Biochemist: The target is an Alkalimonas protein containing a histidine-containing phosphotransfer (HPt) domain, and the binder is a nanobody of 121 residues.

The target sequence is: MTESFESSIHGMPVLDLQVLQSFYGELTEEEITMILQRFYQEAGAYHQRLSQALAMQNVLDIIQMAHKLKSMAAITGAQQYSTLCIQIERRMREDAFDELDHLASYLSLMWQQLEQCIQARTSQKGQA

The starting nanobody is: EVQLVESGGGLVQPGGSLRLSCAASGSIFNVILTAWYRQAPGKGRELVAGIFAILGPDYADSVKGRFTISRDNAKNTLYLQMNSLRPEDTAVYYCAFRVRSGDGFKAKEYWGQGTLVTVSS

Predicted starting complex, target first:
């Protein structure tokens, strides 16, 4: 079960800009950069709160933070991260608490990969 | 259909302030992006500030700390408060709204006609 779940997520894009452009329409490089930078700041705050909620095993906070994060990530094209937030929310609603430490570690890994992807994409800023 | 009308431009001294407004006519539903752009003489259009779906506002580096974008949903009006204006802020300023259509596949984009801001002694 855990291996199938992780394998499914790893097959998804870390960041798929086609999803972003499907949501917003055609975007300039400036617009993409501004959206990704704003997402990083806003979602990063919720990510820290979700991480704290997982460490404290605060089920209601986990559900609330995962719910918000899945929506922001889905719109932005962060498919791996969004899918993980969906799984976290679902497990909490089904009282499946026996993998919380594993989920927390995986969440941190997925966020790190997403952060690196965003930083690589936005470091090309400077075009006119 | 939706029409955008910008106002609030004009001539102002360096260090001064202006407040731009962009009023949208008609009912707007499913707004996913509102933004201000500017185009200086002889230059391309650049993004100044935007409000992005559920993410909130962000700004170009050149205007951070001086400009504030906001939206009044009750009036369907987008604002740009411009403080500490500099000669390099001189440009025609355009507002744009993007909305998702009811069929969910394409964003529709509306533009205003622009309002001139001149910052000069």
């Amino acid at each position: 079960m855990t291996e199938s779940f992780e394998s499914s997520i790893h097959g998804m894009p870390v960041l798929d800009l086609q999803v972003l452009q499907s949501f917003y329409g055609e975007l300039t490089e400036e617009e993409i950069t501004m959206i990704l930078q704003r997402f990083y700041q806003e979602a990063g705050a919720y990510h820290q709160r979700l991480s704290q909620a997982l460490a404290m095993q605060n089920v209601l906070d986990i559900i609330q933070m995962a719910h918000k994060l899945k929506s922001m990530a889905a719109i932005t094209g962060a498919q791996q991260y969004s899918t993980l937030c969906i799984q976290i929310e679902r497990r909490m609603r089904e009282d499946a608490f026996d993998e919380l430490d594993h989920l927390a570690s995986y969440l941190s890994l997925m966020w790190q990969q997403l952060e690196q992807c965003i930083q690589a994409r936005t470091s090309q800023k400077g075009q006119a | 259909e939706v029409q955008l009308v910008e106002s609030g431009g004009g001539l102002v001294q360096p260090g001064g302030s202006l407040r731009l407004s962009c009023a949208a006519s008609g009912s707007i539903f499913n707004v996913i992006l509102t933004a201000w752009y500017r185009q200086a003489p002889g230059k391309g259009r650049e993004l100044v500030a935007g409000i992005f779906a559920i993410l909130g506002p962000d700004y170009a580096d050149s205007v951070k700390g001086r400009f504030t974008i906001s939206r009044d949903n009750a009036k369907n009006t987008l604002y740009l408060q411009m403080n500490s204006l500099r000669p390099e802020d001189t440009a025609v300023y355009y507002c744009a709204f993007r909305v998702r259509s009811g069929d969910g596949f394409k964003a529709k984009e509306y533009w205003g006609q622009g309002t001139l801001v001149t910052v000069s002694s």

Where do they meet?

Structural biologist: Every structure and effect on binding here comes from computation, not experiment. The site is mostly helical. The target offers hydrophobic side chains, including Phe23, Tyr24, Met34, Ile35, Phe39, Met72 and Ile75, charged ones such as Glu31 and Arg38, and a loop from Gly25 to Leu27. The nanobody meets it with all three CDRs and some framework. Numbering is sequential along each chain, not by an antibody scheme. Each trial starts from, and is compared with, the best design so far, the parent sequence.

Biochemist: True or false: Gly50Phe/Leu55Lys strengthens binding to the target.

Structural biologist: False; predicted binding gets much weaker. In the parent's CDR2, Gly50 only grazes target Met34, while Leu55 rests against target Arg38, Phe39 and Met72. The variant cannot be placed reliably, so its contacts are unknown. Lysine may be unwelcome in a greasy patch beside an arginine, and phenylalanine may not fit where glycine sits, but the two effects cannot be separated.

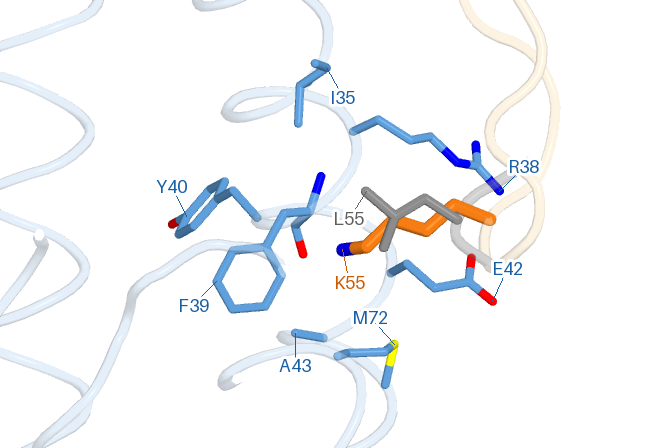
Leu55Lys, with the variant overlaid on the parent's pose near target Arg38, Phe39 and Met72, shows the old side chain in gray, the new in orange and target residues in blue. Each close-up shows one of several predicted models, with close polar atoms joined by dashes; the description keeps to bonds found in a majority of the models.

Biochemist: Does Ile32Val/Pro57Ala weaken or strengthen binding?

Structural biologist: It strengthens predicted binding greatly, and both changes enter the parent sequence. In CDR1, valine lies against target Phe23 and Tyr24 just as isoleucine does. In CDR2, residue 57 only brushes target Arg38 either way, and framework Leu47 stops packing against target Glu30. These contacts don't explain the gain, and neither change can take the credit alone.

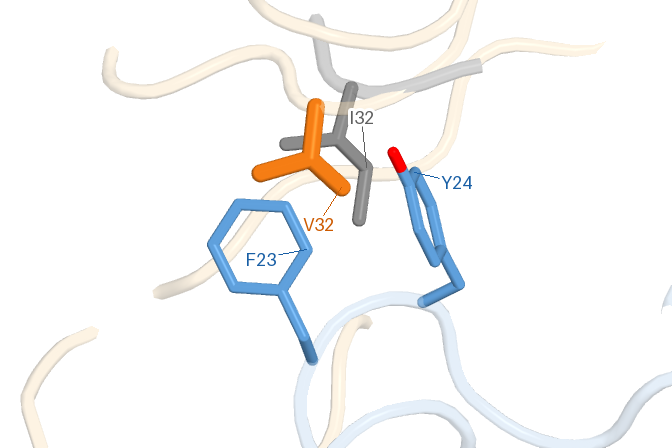
Ile32Val is shown beside target Phe23 and Tyr24.

Biochemist: Is complex formation favoured or disfavoured by Ile54Glu/Gly56Thr?

Structural biologist: Disfavoured, in the prediction, so the parent stays. CDR2's Ile54 sits against target Ser71, Met72 and Ile75. Glutamate keeps the latter two and forms a salt bridge with target Lys68. Where Gly56 just skims target Arg38, threonine hydrogen-bonds to target Glu42. However, binder Leu55 loses target Met72 and its backbone hydrogen bond to Arg38. The new polar contacts may not repay the disturbed hydrophobic packing.

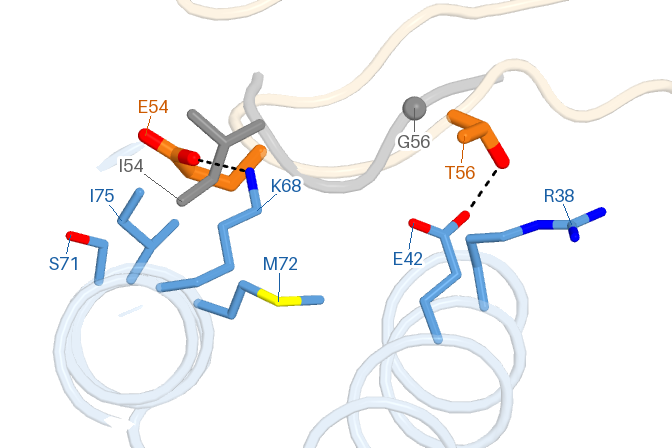
Ile54Glu/Gly56Thr is shown with target Arg38, Glu42, Lys68, Ser71, Met72 and Ile75.

Biochemist: Is the Arg98Val variant a stronger binder?

Structural biologist: No, it's predicted to be far weaker, and it is dropped. Arg98 in CDR3 hydrogen-bonds to the backbone of target Tyr24 and Glu26 and forms a salt bridge with target Glu31. Valine, short and uncharged, can do neither and hardly reaches target Phe23. The nanobody shifts, its Phe52 leaving target Met34 and its Leu55 leaving target Met72. That suggests the arginine anchors the whole arrangement.

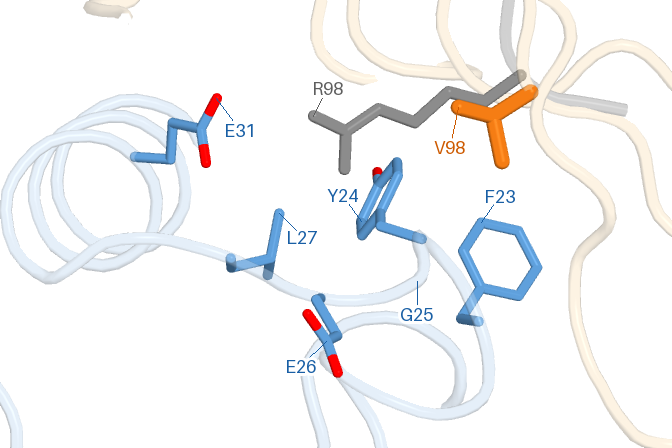
Arg98Val is shown with target Phe23 through Leu27 and Glu31.

Biochemist: Is Ala53Ser/Leu55Ile a stronger binder than the parent sequence?

Structural biologist: No, it's modelled as weaker and isn't kept. Ala53 in CDR2 nestles against target Phe23 and Tyr24, which serine scarcely contacts. Isoleucine at 55 retains the backbone hydrogen bond to target Arg38, but leans on target Ile35 and Arg38 instead of Phe39 and Met72. Binder Asp58 also loses its packing against Arg38. A hydroxyl beside the aromatic rings, the different branching of isoleucine, or both could be responsible.

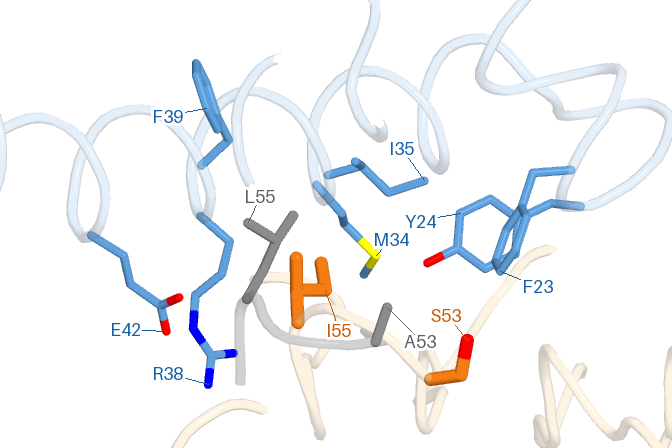
Ala53Ser/Leu55Ile is shown among target residues including Phe23, Tyr24, Ile35, Arg38 and Phe39.

Biochemist: Following Val32Phe, how does the binder compare with the parent sequence?

Structural biologist: It is expected to bind much worse, so valine stays. Phenylalanine still meets target Phe23 and Tyr24, but binder Ala53 loses its contact with Tyr24. Since the smaller isoleucine and valine both allow that contact, I infer that the ring crowds this corner of the interface.

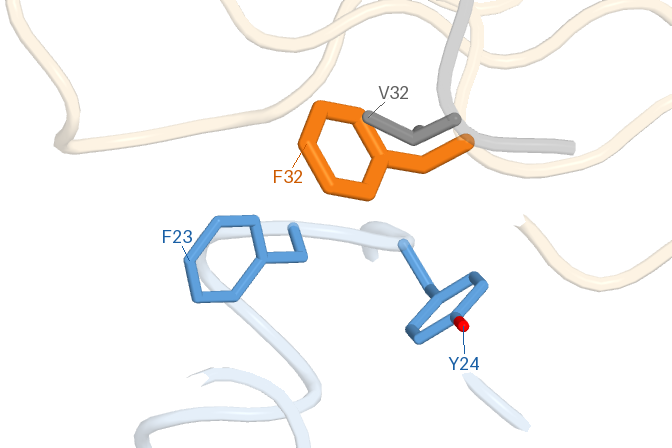
Val32Phe is shown next to target Phe23 and Tyr24.

Biochemist: True or false: Phe105Tyr strengthens binding.

Structural biologist: False; predicted binding is essentially unchanged, and the parent keeps phenylalanine. This CDR3 residue makes only glancing contact with target Ser22 in either form, so the added hydroxyl apparently has little to gain or disturb.

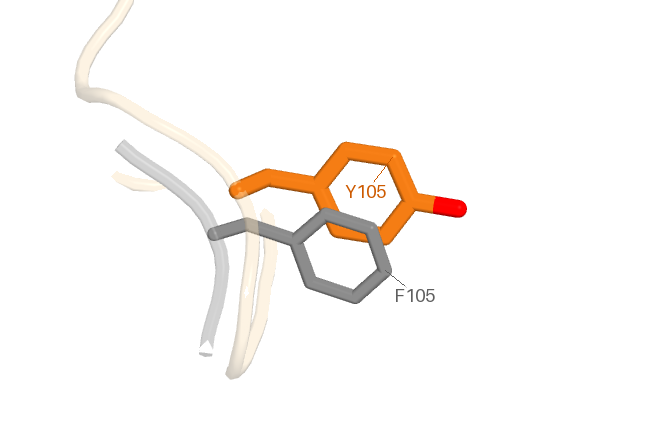
Phe105Tyr is shown with no target residue near enough to be drawn.

Biochemist: Does Leu55Phe/Ala57Asp weaken or strengthen binding?

Structural biologist: It weakens computed binding sharply, and neither change is kept. Phenylalanine at 55 touches target Ile35, Arg38, Phe39 and Ile75, but gives up leucine's contact with Met72. Aspartate at 57 makes a backbone hydrogen bond to target Arg38, which alanine only brushes. Meanwhile binder Ile54 leaves target Ser71 and Met72 for Phe23. The pair seems to pull CDR2 out of its seat, at a cost the new contacts don't cover.

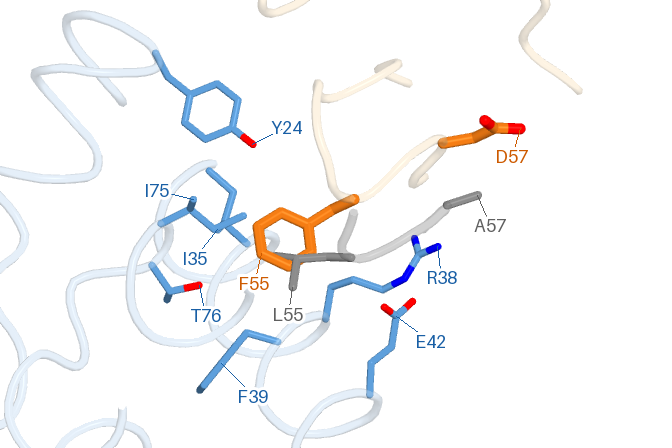
Leu55Phe/Ala57Asp is shown with target residues including Ile35, Arg38, Phe39 and Ile75.

Biochemist: Is complex formation favoured or disfavoured by Leu33Ala/Leu55Ala?

Structural biologist: Strongly disfavoured, by prediction, so both leucines remain. Leu33 in CDR1 covers target Tyr24, and Leu55 reaches target Phe39 and Met72. With the alanines, no dependable arrangement of the complex emerges. Shortening both side chains probably removes too much hydrophobic contact, though the share of each is unknown.

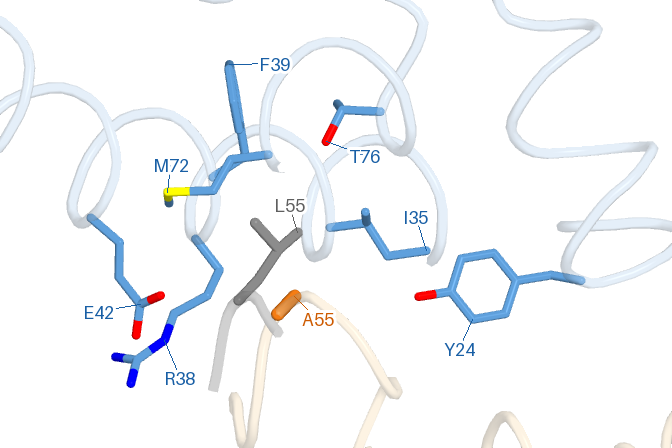
Leu55Ala is shown amid target residues including Ile35, Arg38, Phe39 and Met72.

Biochemist: Is the Arg98Leu/Ala107Val variant a stronger binder?

Structural biologist: No, it's predicted to be far weaker, and the parent stands. In the parent's CDR3, Ala107 lies against target Tyr24, while Arg98 holds the target's backbone and Glu31. The variant's placement is too uncertain to read contacts from. Leucine cannot supply arginine's side-chain hydrogen bonds or charge, so, given Arg98Val, I suspect position 98.

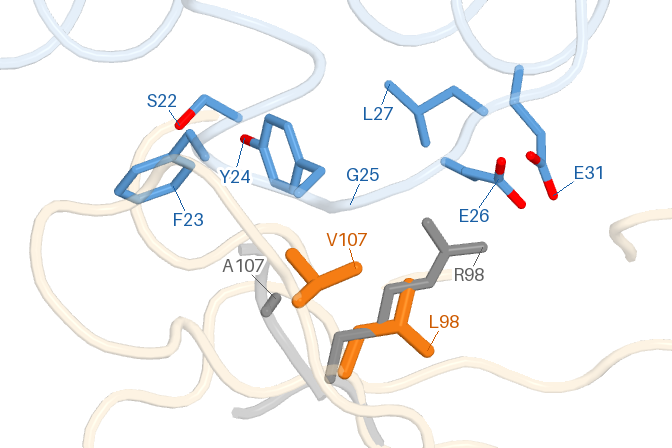
Arg98Leu/Ala107Val is overlaid on the parent's pose beside target Ser22 through Leu27 and Glu31.

Biochemist: Is the variant with Ala107Val alone a stronger binder than the parent sequence?

Structural biologist: Yes, it's predicted to be stronger, and it becomes the parent. Valine keeps the contact with target Tyr24 and extends to Gly25, plausibly filling space beside the loop. Framework Leu47 also gains packing and a backbone hydrogen bond with target Glu30. This points to Arg98Leu as the damaging half of the previous trial: a useful change can be hidden by its partner.

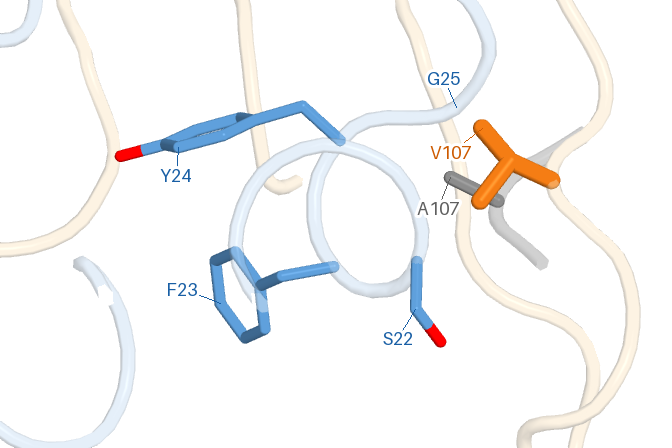
Ala107Val is shown with target Ser22, Phe23, Tyr24 and Gly25.

Biochemist: Following Ile54Arg/Tyr59Arg, how does the binder compare with that parent?

Structural biologist: It binds worse in the model and is set aside. Arginine at 54 hydrogen-bonds to target Ser71 and still touches Ile75, but lacks isoleucine's packing against Ser71 and Met72. Residue 59, also in CDR2, only grazes target Met34 before and after. Binder Ala53 trades its packing against target Tyr24 for a backbone hydrogen bond. Both charges at 54 now appear in poorer variants, suggesting a preference for a hydrophobic residue, though neither is tested alone.

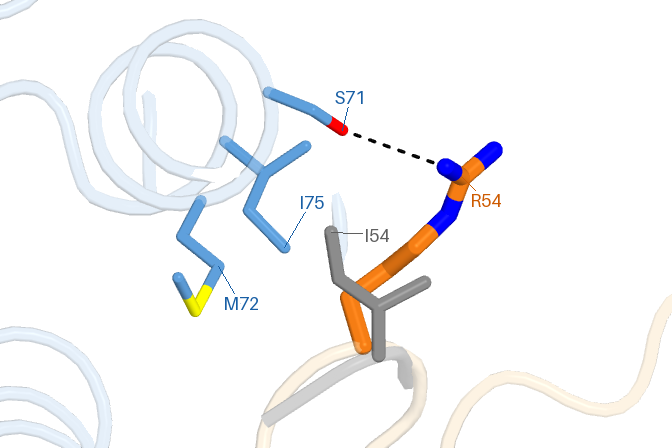
Ile54Arg is shown beside target Ser71, Met72 and Ile75.

Biochemist: True or false: Ala53Val/Gly56Leu strengthens binding.

Structural biologist: False; predicted binding gets much weaker, leaving the parent as it is. Ala53 fits against target Phe23 and Tyr24, and Gly56 lies at the edge of target Arg38. The variant has no trustworthy pose to inspect. Larger side chains may not fit, or the loop may need glycine's backbone freedom.

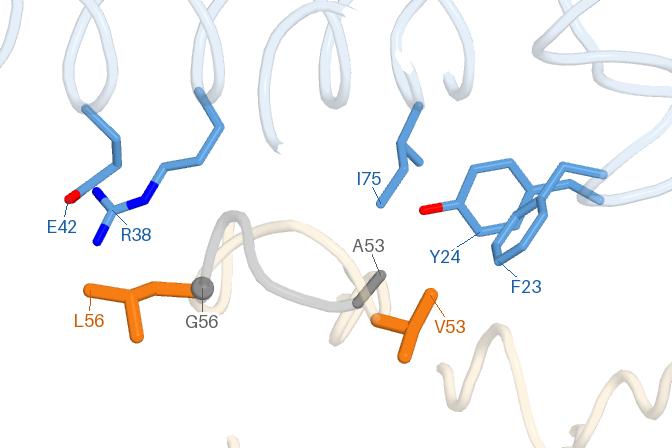
Ala53Val/Gly56Leu is shown with target Phe23, Tyr24, Arg38, Glu42 and Ile75.

Biochemist: Does Phe29Ser/Leu33Met weaken or strengthen binding?

Structural biologist: It strengthens predicted binding, and both CDR1 changes join the parent sequence. Residue 29 has no consistent contact with the target in either form. Methionine at 33 keeps leucine's contact with target Tyr24 and also reaches Glu31. Its longer, flexible side chain is a plausible source of the gain, but an indirect effect of serine on the loop remains possible.

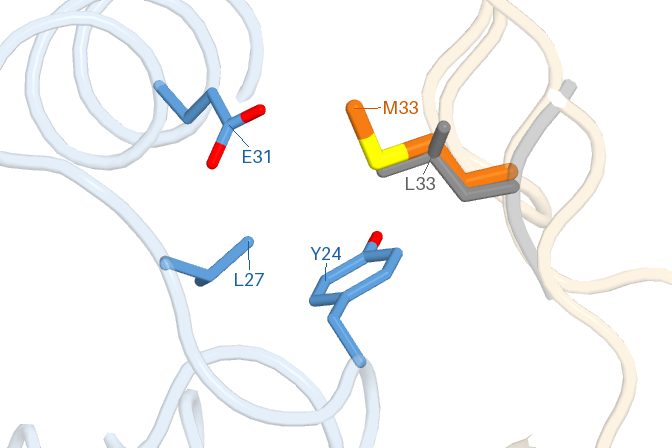
Leu33Met is shown with target Tyr24, Leu27 and Glu31.

Biochemist: Is complex formation favoured or disfavoured by Leu55His/Val107Thr?

Structural biologist: It is computed to be disfavoured, so neither change is carried forward. Histidine hydrogen-bonds to target Tyr24 and Thr76 and rests against Tyr24, Ile35 and Ile75. It gives up leucine's contacts with target Phe39 and Met72 and the backbone hydrogen bond to Arg38. Threonine at 107 keeps target Gly25 but loses Tyr24, and binder Met33 loses that tyrosine too. Again, new hydrogen bonds seem a poor exchange for the existing packing.

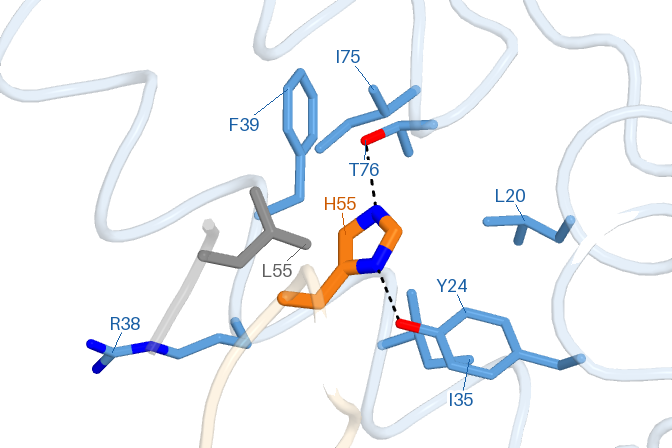
Leu55His is shown among target residues including Tyr24, Ile35, Arg38, Phe39, Ile75 and Thr76.

Biochemist: Which design is best overall?

Structural biologist: The one carrying Phe29Ser/Ile32Val/Leu33Met/Pro57Ala/Ala107Val. It is predicted to bind far better than the starting nanobody, with a confidently modelled interface.

Its sequence is: EVQLVESGGGLVQPGGSLRLSCAASGSISNVVMTAWYRQAPGKGRELVAGIFAILGADYADSVKGRFTISRDNAKNTLYLQMNSLRPEDTAVYYCAFRVRSGDGFKVKEYWGQGTLVTVSS

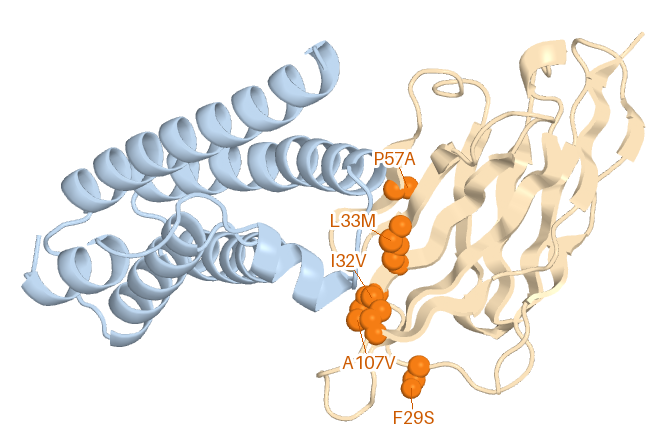
The whole final complex shows the target in pale blue and the binder in pale orange, with side chains that differ from the start as orange spheres.

Biochemist: So what does this target want from a binder?

Structural biologist: The predictions favour arginine at binder position 98, linking the backbone of target Tyr24 and Glu26 with Glu31. Around target Phe23 and Tyr24, they favour nonpolar side chains of fitting size: the binder's Val32, Met33, Ala53 and Val107. In CDR2, they favour Ile54 against target Ser71, Met72 and Ile75, and Leu55 against target Phe39 and Met72. Every replacement at those two positions comes in a poorer variant, although always with a second change. The binder's Tyr37, Leu47, Phe52, Asp58 and Arg100 also contribute to the modelled interface, but no trial varies them.

The predictions argue against an aliphatic residue at 98 and a bulky ring at 32. More tentatively, they discourage charge at 54 or 55, reshaping Leu55, and enlarging 53 and 56 together. They favour modest adjustments that preserve the arginine and the CDR2 packing over polar contacts gained at that packing's expense.